# A minibinder for a Thermosporothrix glyoxalase-like protein

A tyrosine on one strand of the target, a glyoxalase-like domain-containing protein from Thermosporothrix, lay where a helix, a loop and a strand of the starting minibinder converged. All structures here were computed, and every effect on binding was judged from a predicted interface, not measured.

Target: MKLNFICRLVKDVPQTVHFWREVMQRPITYYDESIGYASVDTGGTTLAIFRQAAFSRMLNMEIPESCHTYLSFQVENLDTTFADLIRRGAKEFRSQQDFPALHARQA

Starting binder: SDSELAEILFWAQVIAAAKDPEARRAVLRSLRRHFFPDDPEGFRAVLALIRYLEREGGRFPRGFIVVDKDGRFRPFDL

Predicted complex (target, then binder):
């Protein structure tokens, strides 16, 4: 299991981008201020920065101030991993997704 | 890359959950320009995924996702 993507909701996107670009000296791989989004290459994992107010408004979702990280994990076998996680107490969000993978088209 | 695929899947879920049509359109335009500048077939695949997610209710997970190499994924709540 490999953590391949993180999205962090922040109050100030330009300030956070400045921190990662200038202080942490990481490449900015995506930056669109008009939608309040940027992404940072942290050495194999993408760290996305999303303006909290824009995200909350777009989804009509309440976001606590101590907010909140979206995580994505790469796994080798989806069905086995899903079954193991459910057995260990993870809560399924929705029914299984059957749509064909984007990866096969981009390889 | 697996990280790029994961970023696209994040966006597909955000767009599918969007309640603001103008914001949804702006994000779609940005995603197309950034990830699919010369790839209309790839962009159509993302649109098909977004439509599928909208038919499933268009909700955004509060937990995490797991993703295989083919871009199939399962979302979890906390």
């Amino acid at each position: 299991m490999k953590l391949n993507f993180i999205c962090r909701l922040v109050k100030d996107v330009p300030q956070t981008v400045h921190f990662w670009r200038e202080v942490m000296q990481r490449p900015i791989t995506y930056y669109d201020e008009s939608i309040g989004y940027a992404s940072v290459d942290t050495g194999g994992t993408t760290l996305a920065i999303f303006r909290q107010a824009a995200f909350s408004r777009m989804l009509n979702m309440e976001i606590p101030e101590s907010c909140h990280t979206y995580l994505s994990f790469q796994v080798e076998n989806l069905d086995t991993t899903f079954a193991d996680l459910i057995r260990r107490g993870a809560k399924e969000f929705r029914s299984q997704q059957d749509f064909p993978a984007l990866h096969a088209r981009q390889a | 890359s697996d990280s790029e695929l994961a970023e696209i899947l994040f966006w597909a879920q955000v767009i599918a959950a969007a309640k603001d049509p103008e914001a949804r359109r702006a994000v779609l335009r940005s995603l197309r320009r950034h990830f699919f500048p010369d790839d209309p077939e790839g962009f159509r695949a993302v649109l098909a995924l977004i439509r599928y997610l909208e038919r499933e209710g268009g909700r955004f997970p509060r937990g995490f996702i797991v993703v295989d190499k083919d871009g199939r994924f399962r979302p979890f709540d906390l």

Every replacement was made in the binder, on the working design, meaning the best one so far.

## Round 1: F35H and V67A

F35 rested on target Y30, and V67 made backbone hydrogen bonds to target F73, Q74 and V75. The variant was likely on par with the working design and was not kept. H35 traded Y30 for a backbone hydrogen bond to target R105. A67 lost the Q74 bond but kept the strand pairing, which apparently did not require valine.

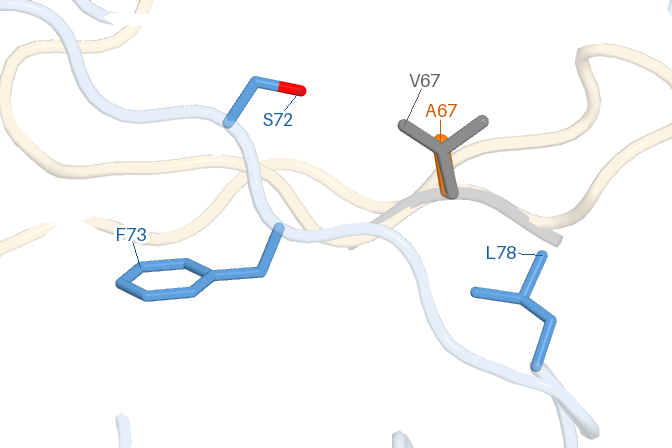
V67A near target S72, F73 and L78, with the old side chain gray, the new one orange and target residues blue. Here and below, any dashes link polar atoms that lie close in one sampled model; the text follows the consensus of the predictions, so the two can differ.

## Round 2: D2G and A48P

D2 formed a salt bridge with target K2 and a backbone hydrogen bond to target N4; A48 had no lasting contact. The pair likely made binding neither tighter nor looser and was dropped. G2 retained only the backbone bond and P48 stayed off the interface, so the salt bridge seemed dispensable.

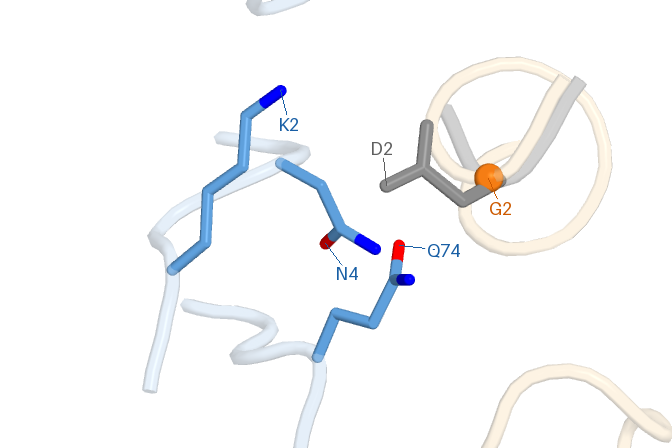
D2G beside target K2, N4 and Q74.

## Round 3: E56Q and P61F

E56 grazed target R94, and P61 leaned on target F93. Predicted affinity was similar, so the working design stood. Q56 remained peripheral, while F61 added target Y70. Binder F64 lost target L85, perhaps offsetting that gain.

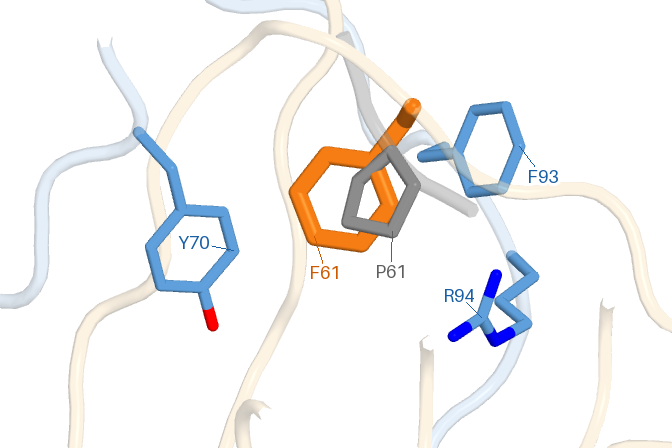
P61F with target Y70, F93 and R94.

## Round 4: F64M

F64 packed against target L71, F73 and L85. With methionine there, predicted binding was maintained, and the edit was set aside. M64 still reached L71 and F73, suggesting that a flexible hydrophobic chain could stand in for the ring.

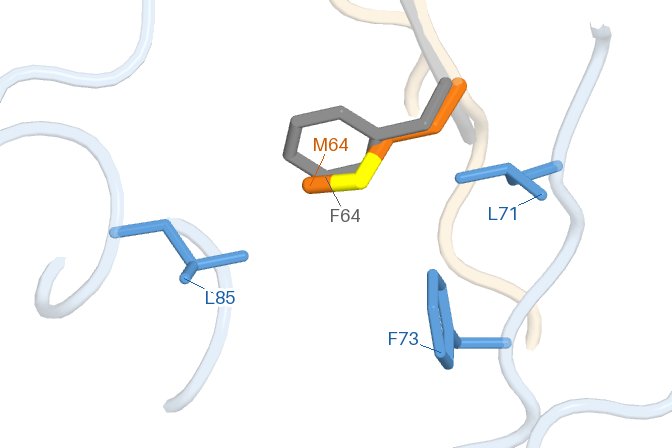
F64M among target L71, F73 and L85.

## Round 5: E4R and D77N

E4 had no persistent contact, while D77 paired with the backbone of target K91 and touched target F93. In a word, the prediction was better, and both replacements entered the working design. R4 brushed target R105 and Q106, and N77 kept the aspartate's contacts. Both edits removed negative charge, which may have mattered, but the local contacts offered little explanation.

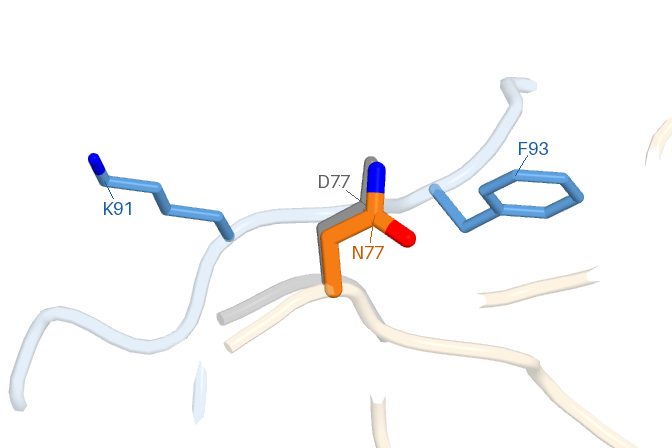
D77N next to target K91 and F93.

## Round 6: A48G and I65V

A48 was off the interface; I65 lay against target Y70 and S72 and paired with the backbone of target L71 and F73. These edits would probably leave binding unchanged and were not adopted. G48 gained no contact, and V65 preserved all of isoleucine's, as might be expected of another strand-favoring residue.

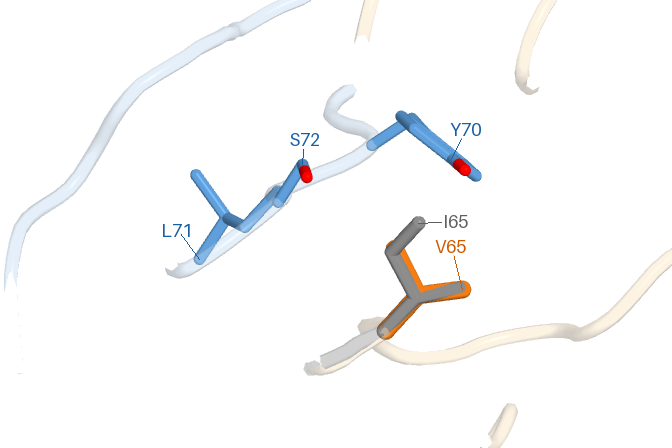
I65V alongside target Y70, L71 and S72.

## Round 7: L49F and N77D

L49 touched target F99, and N77 met target K91 and F93. The variant likely matched the working design, which was retained. F49 shifted to target P100 and L102, while D77 behaved like asparagine. This hinted that the amide was unimportant, although L49F could have masked a loss.

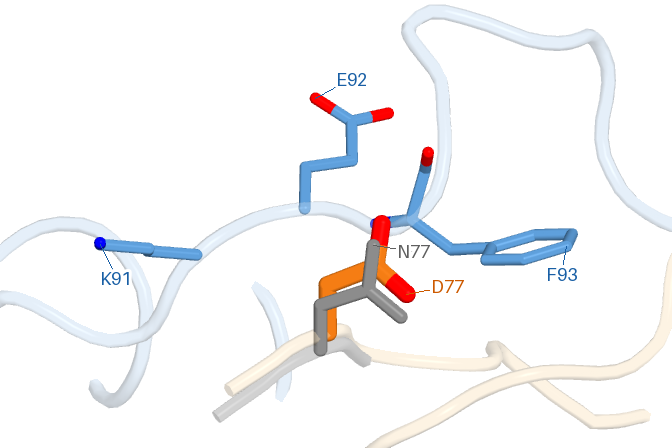
N77D with target K91, E92 and F93.

## Round 8: A23L and I65M

A23 touched target M58, and I65 sat on the target strand from Y70 to F73. Together the replacements likely made a tighter binder, and both were carried forward. L23 reached target R57 as well as M58, while M65 kept the same partners. Fuller coverage of that target helix was a plausible cause, though neither edit was tested alone.

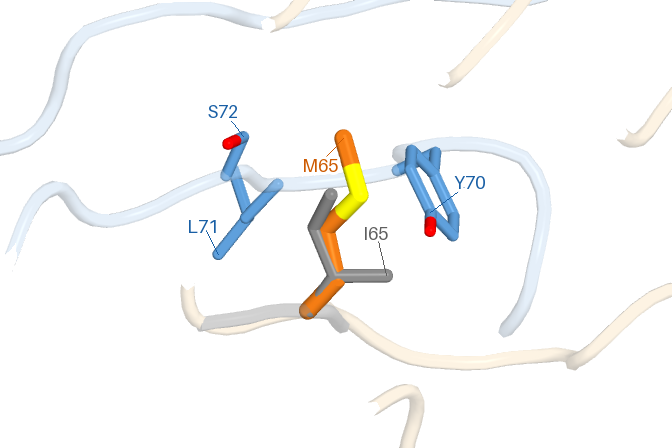
I65M against target Y70, L71 and S72.

## Round 9: M65F and V67E

M65 packed on target Y70 and S72, and both it and V67 paired with the target's backbone. Predicted affinity was far lower, and the variant was discarded. Both positions kept their pairing, and E67 added a hydrogen bond to target N4, but binder G63 lost its backbone bond to target L71. A rigid ring or a partly buried charge may have strained the shared sheet.

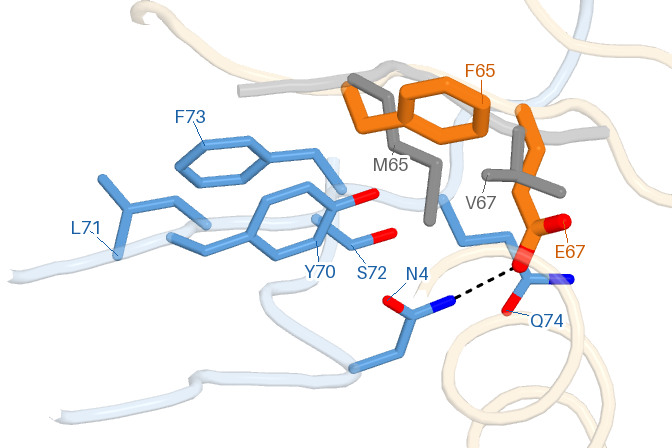
M65F and V67E with target N4, Y70, L71, S72, F73 and Q74.

## Round 10: R62I

R62, in a loop, rested on target C67. With isoleucine there, binding was presumably reduced, so arginine stayed. I62 added target M61, but binder F64 lost target F73 and binder P75 lost its backbone bond to target F93. Branching close to the backbone may have disturbed the loop and nearby strands.

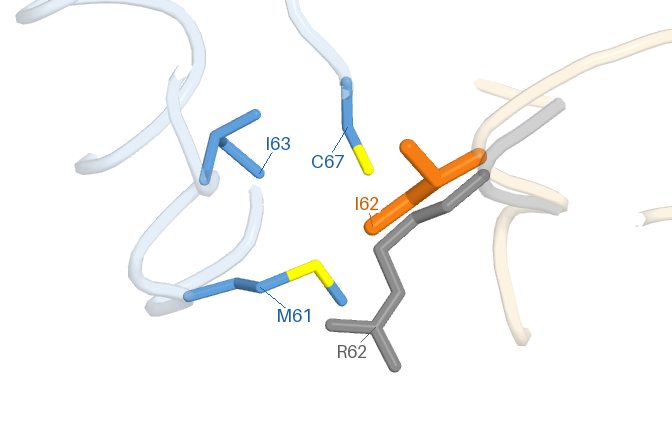
R62I near target M61, I63 and C67.

## Round 11: R62L and P75S

R62 touched target C67; P75 paired with the backbone of target F93 and packed against F93 and R94. The computed verdict was better, and both edits joined the working design. L62 contacted target I63 and C67, S75 held on to F93, and binder L53 gained target R94. Leucine may have fitted the loop more easily than isoleucine, or serine may have relaxed the strand; their contributions were not separated.

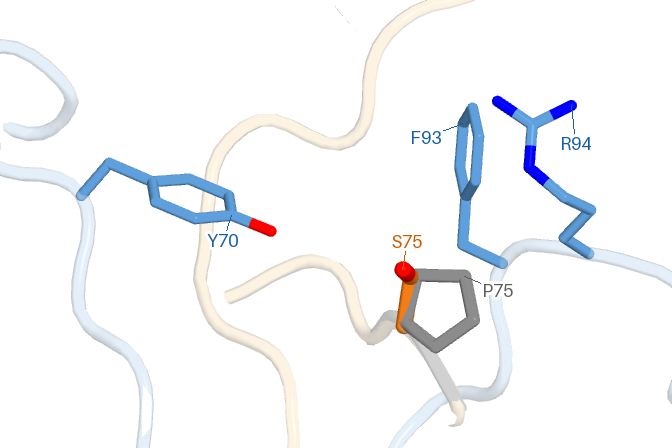
P75S beside target Y70, F93 and R94.

## Round 12: L9N and A17E

L9 only skimmed target L102, and A17 skimmed target M58 and L59. These replacements would probably compromise binding severely and were rejected. N9 still grazed L102, and E17 formed a salt bridge with target R94, while binder R59 lost its backbone hydrogen bond to that arginine. Polar groups beside hydrophobic surfaces may have cost more than the bridge returned.

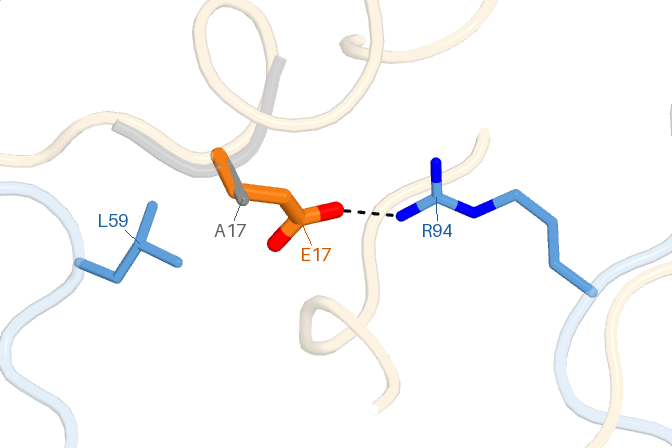
A17E with target L59 and R94.

## Round 13: F64L and F76S

F64 lay on target L71 and F73, and F76 nestled among target F82, L85, A90, K91 and E92. The result was likely a far poorer binder and was not kept. L64 scarcely reached L71, and S76 offered only a hydrogen bond to the K91 backbone. Lost hydrophobic packing was the probable cause, with the split between the edits unknown.

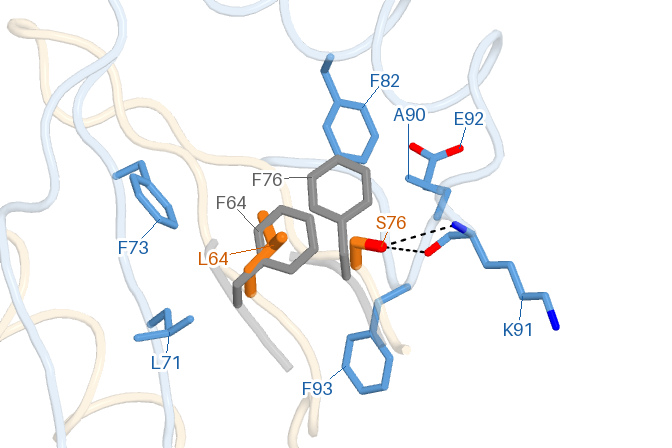
F76S and F64L with target L71, F73, F82, A90, K91, E92 and F93.

## Round 14: A26E and V66I

A26 lightly touched target I35, and V66 packed against target V75 and L78. Binding was likely neither tighter nor looser, and the working design stood. E26 remained marginal, while I66 extended to target T81, F82 and L85. The contacts did not explain why this wider packing brought no predicted gain.

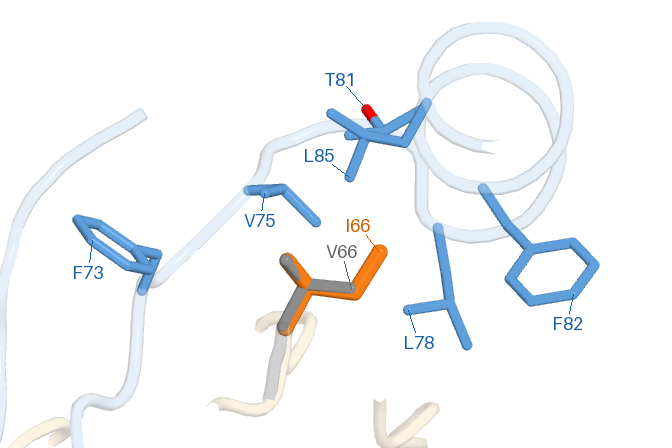
V66I among target F73, V75, L78, T81, F82 and L85.

## Round 15: S3A

S3 hydrogen-bonded to the backbone of target N4 and T46 and to the T46 side chain. Predicted affinity with alanine was similar, and serine was retained. A3 made only glancing contacts, suggesting that those bonds did little more than replace bonds to water.

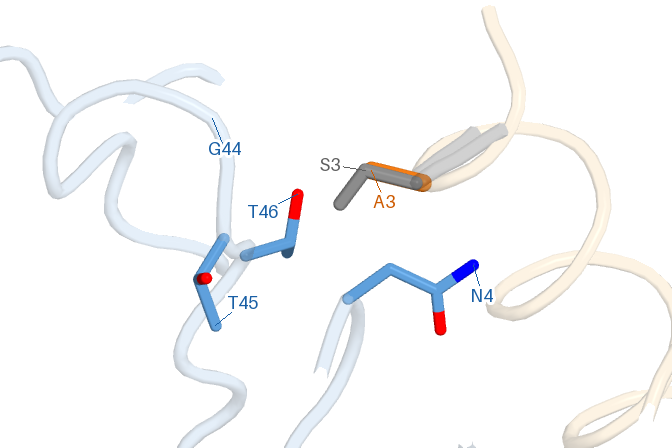
S3A near target N4, G44, T45 and T46.

## Round 16: E7Y and R72K

E7 touched target F5 and hydrogen-bonded to target Y37 and S39; R72 lay on target L78 and formed salt bridges with target D79 and D98. With both replaced, binding was presumably reduced, and neither was adopted. Y7 packed more widely but lost the Y37 bond, and K72 lost the bridges. Binder Q13 also lost its bond to target Y70, so either weaker polar pairing or a displaced helix could have been responsible.

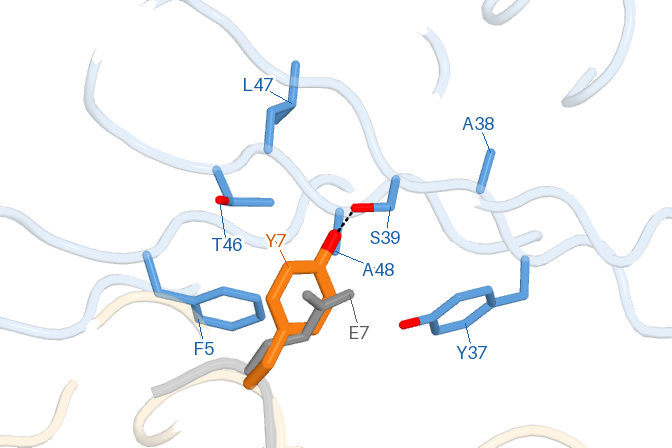
E7Y with target F5, Y37, A38, S39, T46, L47 and A48.

## Round 17: W11L

W11 packed against target I35, Y37 and F50 and hydrogen-bonded to Y37. Summed up in a word, the prediction was better, and leucine was kept. L11 touched only Y37, but binder V14 gained target F50 and M58, and binder E7 packed against Y37. The smaller side chain probably let the helix settle closer.

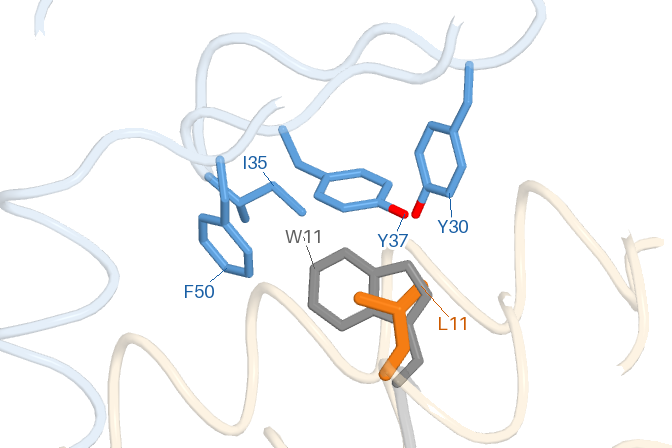
W11L beside target Y30, I35, Y37 and F50.

## The resulting design

The best design carried E4R, W11L, A23L, R62L, I65M, P75S and D77N. It was predicted to bind far better than the start, with a confidently modelled interface.

Final binder: SDSRLAEILFLAQVIAAAKDPELRRAVLRSLRRHFFPDDPEGFRAVLALIRYLEREGGRFPLGFMVVDKDGRFRSFNL

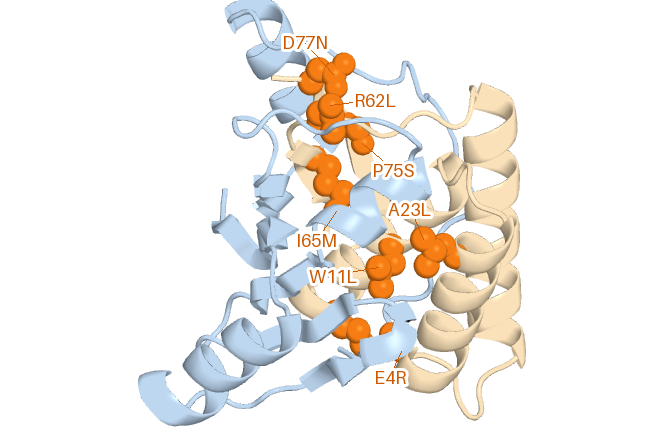
The final complex, with the target pale blue, the binder pale orange and side chains that differ from the start as orange spheres.

## What the target wants

The predictions favored two binder strands paired with the target's backbone, around target L71 to V75 and K91 to F93. They favored large hydrophobic side chains on those strands: phenylalanine or methionine at binder 64, and phenylalanine at 76, facing target F82 and L85. Flexible methionine suited position 65.

On the binder's first helix, F10 covered target F5, C7, F50 and Y70, and leucine was preferred to tryptophan at 11. Leucines at 23 and 62, each introduced with another edit, covered target M58 and C67 respectively. The polar contacts of binder E7 and R72 appeared worth keeping, whereas those of D2 and S3 seemed optional.

The predictions disfavored isoleucine at 62, shrinking 64 and 76 together, polar residues at both 9 and 17, and phenylalanine at 65 combined with glutamate at 67. An added contact or salt bridge did not reliably improve predicted binding, particularly when neighboring contacts were lost.